Engineer: The target is TsaE, a tRNA threonylcarbamoyladenosine biosynthesis protein from Bacillota.

Target sequence: MALVWRTRSAGETEEFGRLLATVLLPGDVLCLHGDLGAGKTVLARGIARGLGITGPVTSPTFTLINEYSGRLPLYHMDVYRLDGPGDMADLGYEEYFYGDGVTLVEWAGRIEEVLPSERLDIYLKGFPGEPELREILLIPRGKRYEELVKELSALARAGY

Starting minibinder: RSLYEEIEEILEIIRYILIEFFGLSEEEADEIISNLTIKRNDDGSWDVYNEDGELQFVFFFNRR

Folding the sequences together gives this model.
């Protein structure tokens, strides 16, 4: 089951991230796709806030990985500057993907070959002429993420 | 926007998802779409069922 969500401001995108955080479990891997300015870091901040993380949340473009402590450990990766999947071996990425926290991967398409086959792919896009409008597409890969998306949908209907 | 226009958007998005993320041909996607059932919920969301009655897509476009 795929889920499609529209937001009309950065604040709504952040609030969607807060809702998404409520259904996350240890070991979840979320891959954030979209062009520069599509809202990936805004969504990541919302997820962090939903996990109870209150400090600054910025894109780890230069640090590669930022780690936070909330309800679950949060591992925020940005692989934009990597030359490809080969550079991932030096990061020890398996400890994050298969570990005890939630891993968010910005620019995940650059490392497709090393991503877990089971994951949640999240696509964000904007619309020409509607600068605040965003569309967020959730594509679950595997049973865990199908259950995640179903739970998220039920919470959204309940009026979270 | 009319409900008709919203339904057309939903079908265009579904077609894109089926082709780009599920690897279907245009013909396969169009056949699946012709058999979908679309339901609008009281909160303004949409549920889309396949011909077996299984929920395949959920759309949150106009939340209340």
């Amino acid at each position: 089951m795929a889920l499609v969500w529209r937001t009309r401001s950065a604040g709504e995108t952040e609030e969607f991230g807060r809702l998404l955080a409520t259904v996350l479990l240890p070991g979840d891997v979320l891959c954030l796709h979209g062009d520069l300015g599509a809202g990936k870091t805004v969504l990541a901040r919302g997820i962090a806030r939903g996990l109870g993380i209150t400090g600054p949340v910025t894109s780890p473009t230069f640090t590669l990985i930022n780690e936070y402590s909330g309800r679950l450990p949060l591992y925020h990766m940005d692989v934009y500057r990597l030359d490809g999947p080969g550079d991932m071996a030096d990061l020890g990425y398996e400890e994050y993907f298969y570990g005890d926290g939630v891993t968010l991967v910005e620019w995940a398409g650059r490392i497709e070959e090393v991503l877990p086959s089971e994951r949640l792919d999240i696509y964000l896009k904007g619309f020409p002429g509607e600068p605040e409008l965003r569309e967020i597409l959730l594509i679950p890969r595997g049973k865990r993420y199908e259950e995640l998306v179903k739970e998220l949908s039920a919470l959204a209907r309940a009026g979270y | 926007r009319s409900l008709y226009e919203e339904i057309e958007e939903i079908l265009e998005i579904i077609r894109y998802i089926l082709i780009e993320f599920f690897g279907l041909s245009e013909e396969e996607a169009d056949e699946i779409i012709s058999n979908l059932t679309i339901k609008r919920n009281d909160d303004g969301s949409w549920d889309v069922y396949n011909e077996d009655g299984e929920l395949q897509f959920v759309f949150f476009f106009n939340r209340r």

Analyst: Every structure and binding effect here is inferred by computation, not observed.

Engineer: Tell me plainly whether Q56L with F61L helps or harms the binder's predicted binding.

Analyst: It helps, so this variant becomes the parent. Binder Leu56 keeps the backbone hydrogen bond to target Ala2. Leu61 gives up phenylalanine's contact with target Val4 but still rests against Arg6 and bonds to Arg8 through the backbone. These contacts don't explain the gain.

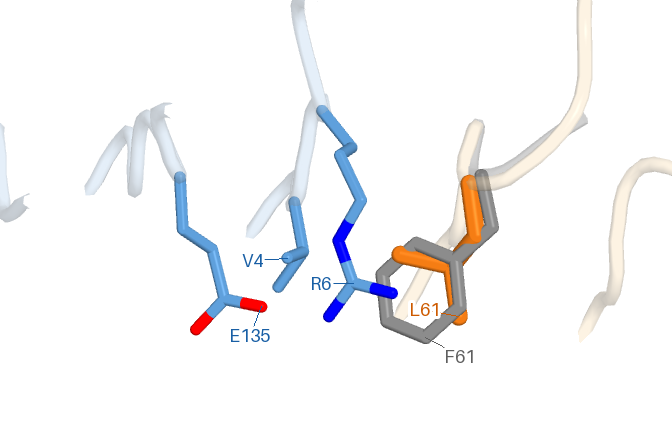
F61L near target Val4, Arg6 and Glu135, with the old side chain gray, the new orange and target residues blue. Here and below, any dashes link polar atoms that lie close in one sampled model; only those that persist from model to model count as bonds in the text.

Engineer: Do L56F, V58P and R64H weaken or strengthen the modelled association?

Analyst: They weaken it greatly, leaving no reliable pose. In the parent, Val58, on the binder's third strand, makes backbone hydrogen bonds with target Ala2 and Val4. Proline lacks an amide hydrogen and probably disrupts that pairing, though it isn't tested alone.

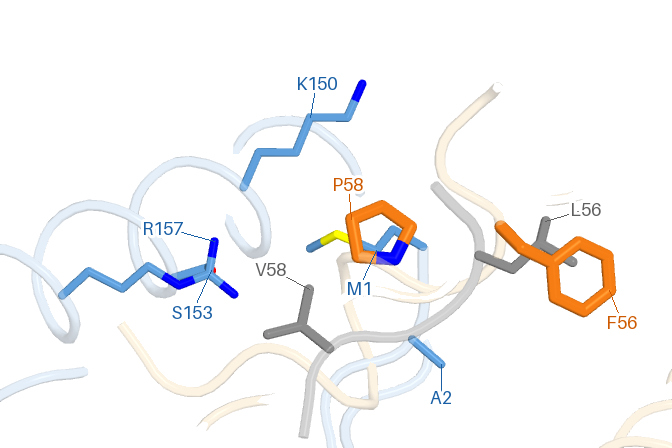
V58P and L56F overlaid on the parent's pose near target Met1 and Ala2.

Engineer: Do F57Y and F59V reduce predicted binding?

Analyst: Yes, sharply. Yet both strand positions keep their partners, Tyr57 against target Ala2 and Val59 against Val4, while binder Ile13 gains contact with Val4 and Glu135. Nothing there accounts for the drop.

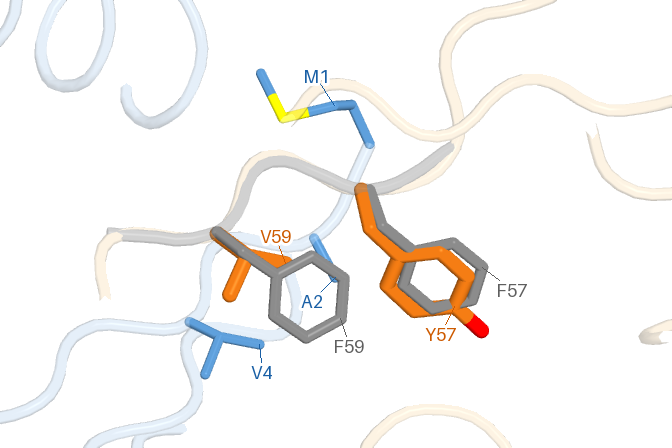
F57Y and F59V beside target Met1, Ala2 and Val4.

Engineer: Do Y16E, K39V and F57Y give better predicted affinity than the parent has?

Analyst: No, about equal, so the parent stays. On the binder's helix, Glu16 forms a salt bridge with target Lys125, where tyrosine had no lasting contact. Position 39 stays out of the interface, and Tyr57, still against target Ala2, is tolerated in this company.

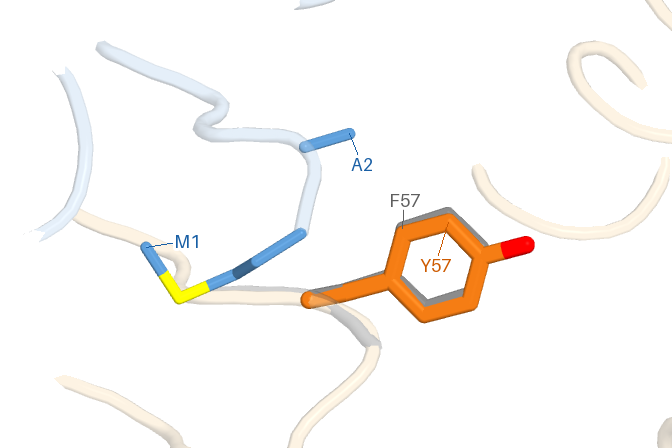
F57Y beside target Met1 and Ala2.

Engineer: Do L56Q and F59V help or harm in the predictions?

Analyst: They harm. Gln56 keeps the backbone bond to target Ala2, and Val59 still meets Val4. Both losing variants with F59V bring binder Ile13 against target Val4, hinting at repacking, but neither isolates the cause.

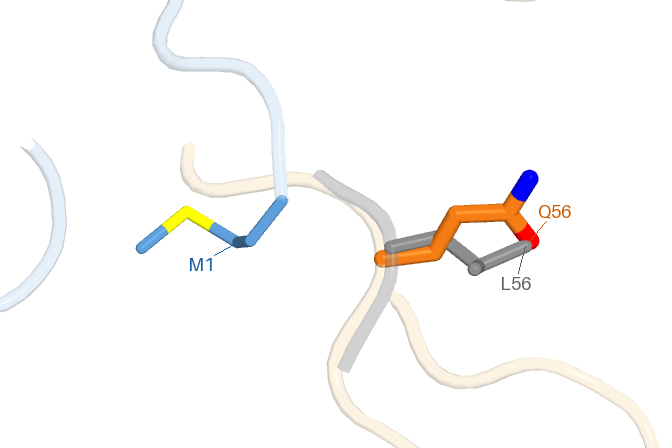
L56Q near target Met1.

Engineer: Do F59N and F60V weaken or strengthen the computed association?

Analyst: They weaken it severely, and no dependable pose emerges. The parent's Phe60 lies against target Leu3, Trp5, Ser153, Ala156 and Arg157, spanning strand and helix. Valine probably cannot fill that space, while Asn59 would put a polar group by the target's hydrophobic Val4.

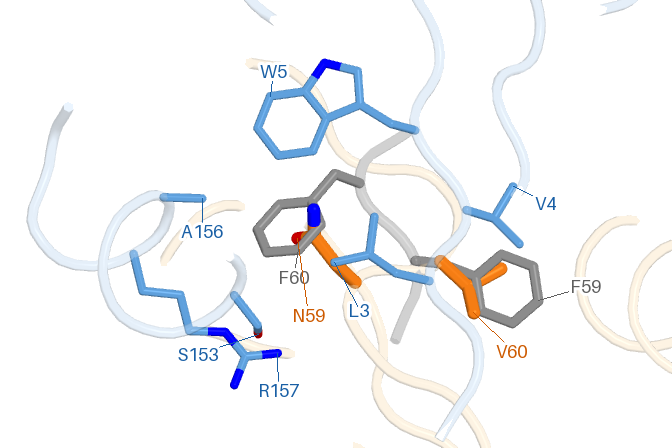
F60V and F59N overlaid on the parent's pose near target Leu3, Val4, Trp5 and Ala156.

Engineer: Do Y4E and L56R reduce modelled binding?

Analyst: No, it holds, and the parent stays. Binder position 4 has no persistent target contact either way. Arg56 retains the bond to target Ala2, which uses the backbone and so plausibly accommodates very different side chains.

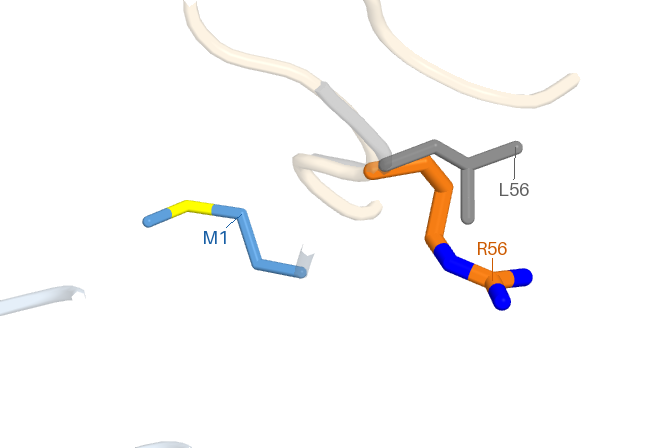
L56R near target Met1.

Engineer: Do F57I and L61Y improve on the parent's predicted affinity?

Analyst: No, it is poorer. Ile57 still touches target Ala2. Tyr61, in the loop after the strand, reaches target Val4 and hydrogen-bonds to Arg6 and Glu135, but loses the backbone bond to Arg8. That trade may be unfavorable, or Ile57 may be responsible.

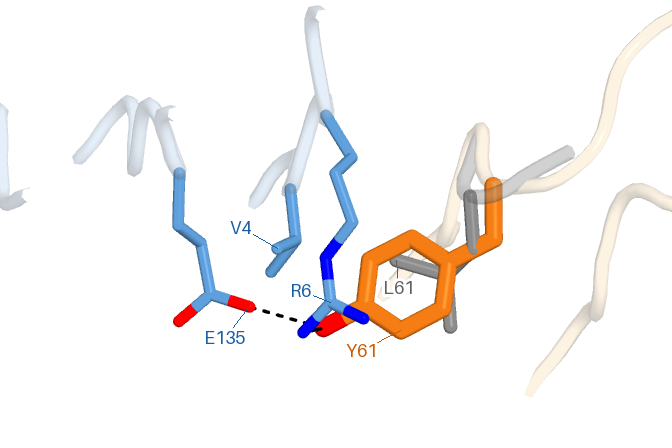
L61Y among target Val4, Arg6 and Glu135.

Engineer: Tell me whether F21E, L61M and N62E help or harm computed binding.

Analyst: They harm it. Phe21, on the binder's helix, lies against target Tyr123 and Leu137. Glu21 hydrogen-bonds to Tyr123 and trades Leu137 for Ile139, placing a charge on a largely hydrophobic patch, which is probably costly. Met61 preserves leucine's contacts, but Glu62 loses asparagine's hydrogen bond to target Arg8.

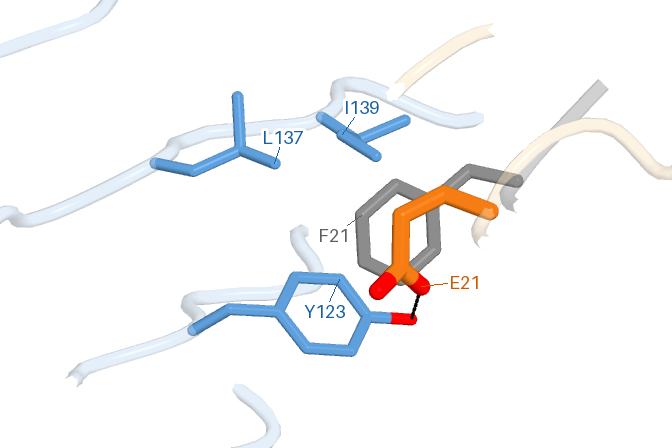
F21E against target Tyr123, Leu137 and Ile139.

Engineer: Is the predicted association weaker or stronger with F60A, L61F and R63N?

Analyst: Much weaker. Ala60 keeps its backbone bonds to target Val4 and Arg6, but of phenylalanine's packing partners only Trp5 remains. Phe61 loses the bond to target Arg8, and Asn63 loses arginine's contact with Trp5. The vacated space at 60 is a likely contributor.

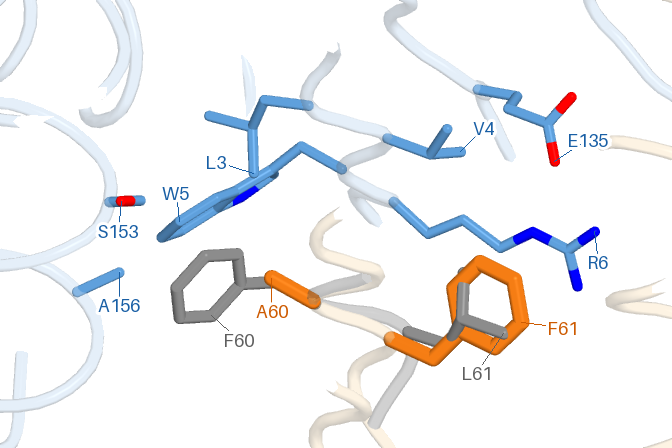
F60A and L61F near target Leu3, Trp5, Arg6 and Ala156.

Engineer: Do I17V and F60R reduce expected binding?

Analyst: Yes, they reduce it. Val17 maintains the helix's contact with target Leu137. Arg60 reaches target Trp5 and Ala156, hydrogen-bonding to the latter's backbone, but loses Leu3, Ser153 and Arg157. A flexible, charged chain seems a poor substitute for the ring.

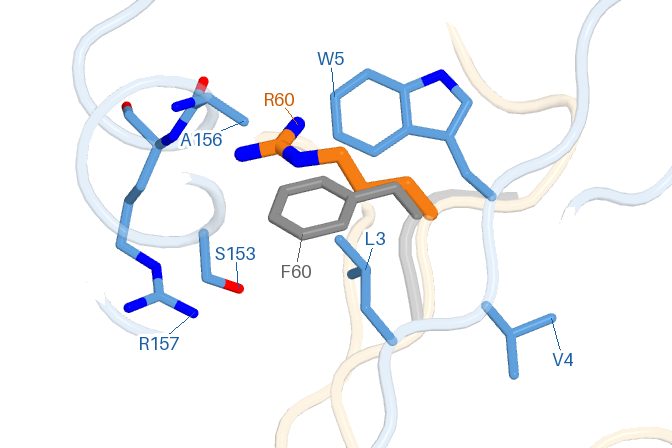
F60R among target Leu3, Trp5, Ser153, Ala156 and Arg157.

Engineer: Do F21I, L56V and N62S give better modelled affinity than the parent?

Analyst: No, about the same, so they aren't kept. Ile21 holds target Tyr123 and exchanges Leu137 for Ile139, while binder Tyr16 picks up Leu137. Val56 keeps its backbone bond, and Ser62 only grazes target Arg8. A smaller hydrophobic residue appears sufficient at 21.

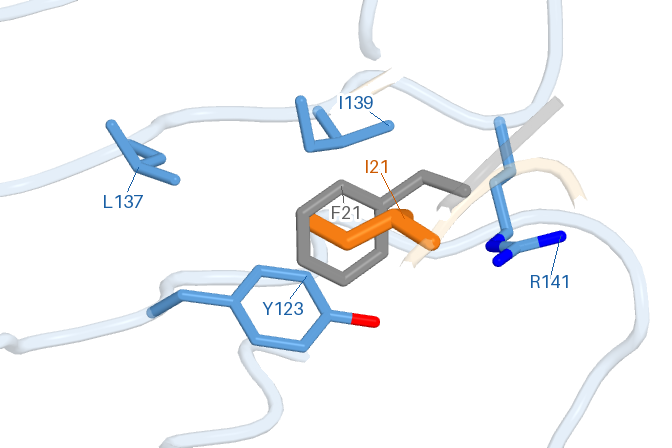
F21I near target Tyr123, Leu137 and Ile139.

Engineer: Are F21V and N41D predicted to help or harm?

Analyst: Neither, really, and the parent stands. Val21 touches only target Tyr123, while binder Phe22 gains Ile139. On the binder's first strand, Asp41 turns a marginal contact with target Arg157 into a salt bridge. Gains and losses may cancel.

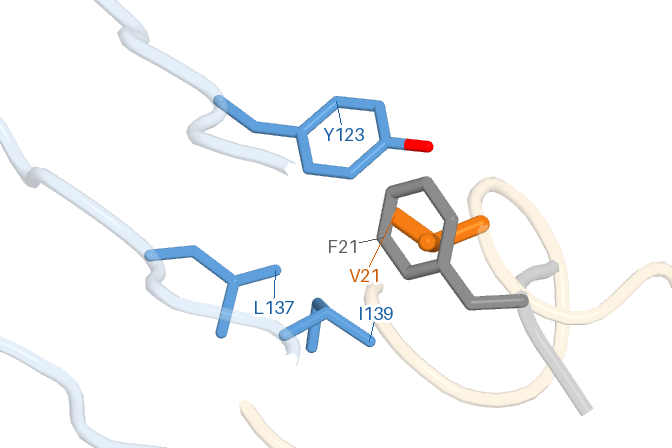
F21V near target Tyr123, Leu137 and Ile139.

Engineer: Do E9R, L61F and N62S weaken or strengthen the modelled association?

Analyst: They do neither, so the parent is unchanged. The helix's Glu9 pairs with target Arg6 but sits near the like-charged Glu135. Arg9 instead pairs with Glu135 and touches Phe127, while binder Glu6 takes over Arg6, possibly compensating. Phe61 keeps leucine's contacts here, and Ser62 loses target Arg8.

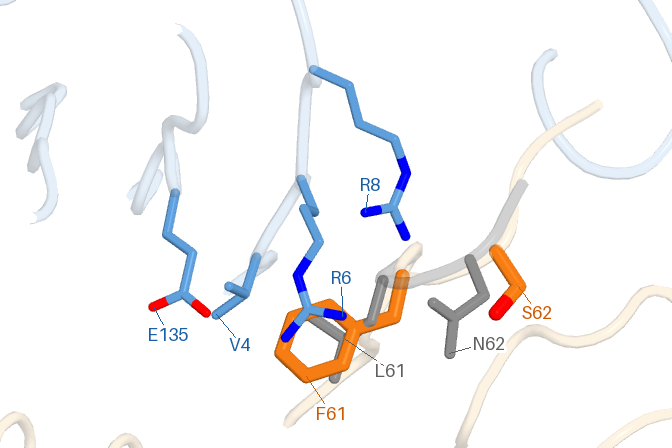
L61F and N62S near target Val4, Arg6, Arg8 and Glu135.

Engineer: Do L55V, V58H and L61E reduce predicted binding?

Analyst: Yes, drastically, with no credible pose left. In the parent, Leu55 and Val58 lie against target Met1, and Leu61 against Arg6. Histidine is bulkier, more polar and less suited to a strand than valine, so it may disturb the pairing, but any of the three could contribute.

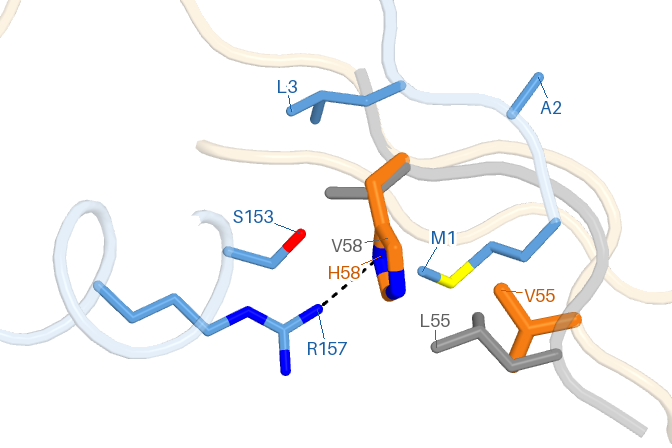
V58H and L55V overlaid on the parent's pose near target Met1, Ala2 and Leu3.

Engineer: Do Y16E, F21V and F59V give better predicted affinity than the parent?

Analyst: Yes, better, and this becomes the parent. Glu16 gains a salt bridge to target Lys125, joined by binder Glu20. Val21 retains target Tyr123 and Leu137, binder Phe22 gains Ile139, and Val59 stays on Val4. Each mutation has appeared in a neutral or losing variant, so the combination seems to matter. Perhaps two smaller side chains let the helix settle differently against the target's sheet.

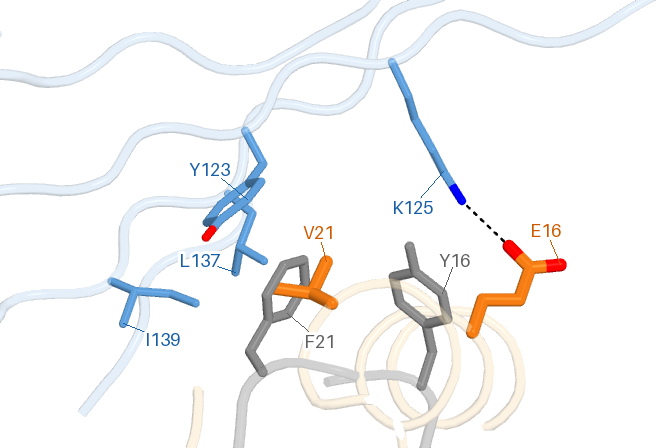
F21V and Y16E near target Tyr123, Lys125, Leu137 and Ile139.

Engineer: Do N50D and V59F help or harm modelled binding?

Analyst: They harm it. Loop position 50 has no stable target contact either way, and Phe59 still meets target Val4. However, binder Glu20 loses target Lys125, Ile13 loses Arg6, and Val21 shifts from Leu137 to Ile139. This suggests valine suits the new helix arrangement, though N50D could also matter.

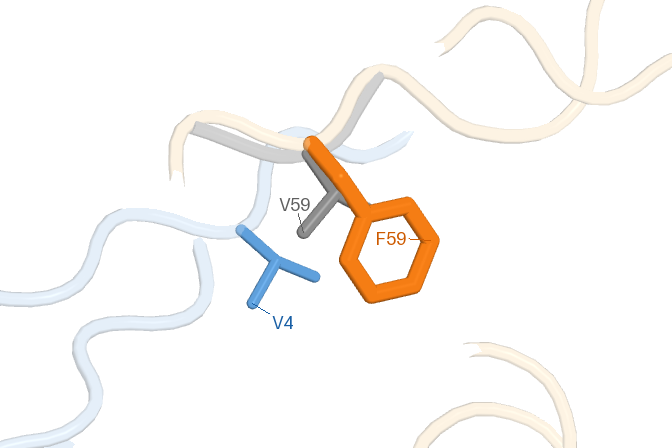
V59F beside target Val4.

Engineer: Which design is best overall?

Analyst: The one carrying Q56L and F61L plus Y16E, F21V and F59V. It is predicted to bind far better than the start, with a confidently modelled interface.

Final sequence: RSLYEEIEEILEIIREILIEVFGLSEEEADEIISNLTIKRNDDGSWDVYNEDGELLFVVFLNRR

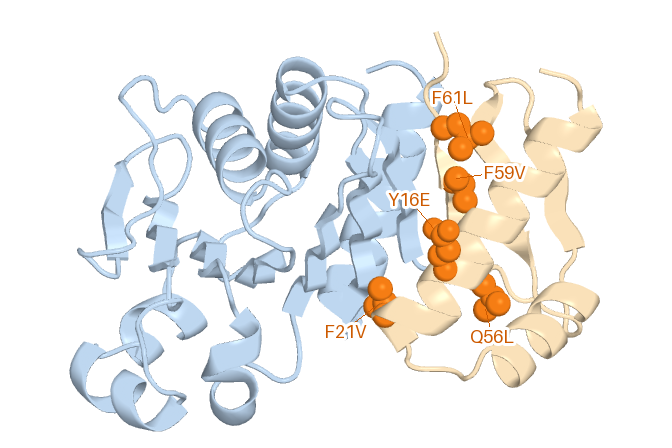
The final complex, target pale blue and binder pale orange, with side chains changed from the start as orange spheres.

Engineer: What does this target want from a binder?

Analyst: The predictions favor a strand, binder positions 56 to 60, paired through its backbone with target Ala2, Val4 and Arg6. They favor valine at 58 and phenylalanine at 60, filling the space between target Leu3, Trp5 and the helix bearing Ala156. Position 56 is permissive, and leucine at 61 preserves the backbone bond to target Arg8.

On the binder's helix, they favor hydrophobic residues at 17, 21 and 22 against target Tyr123, Leu137 and Ile139. Acidic residues complement the surrounding charges: binder Glu9 meets target Arg6, Glu16 and Glu20 meet Lys125, and Asp43 and Asp47 meet Arg157. Valine at 59 is favored only alongside Glu16 and Val21.

Judging from variants with several mutations, avoid proline or histidine at 58, small or charged residues at 60, and glutamate at 21. An added salt bridge or hydrogen bond does not guarantee better predicted binding.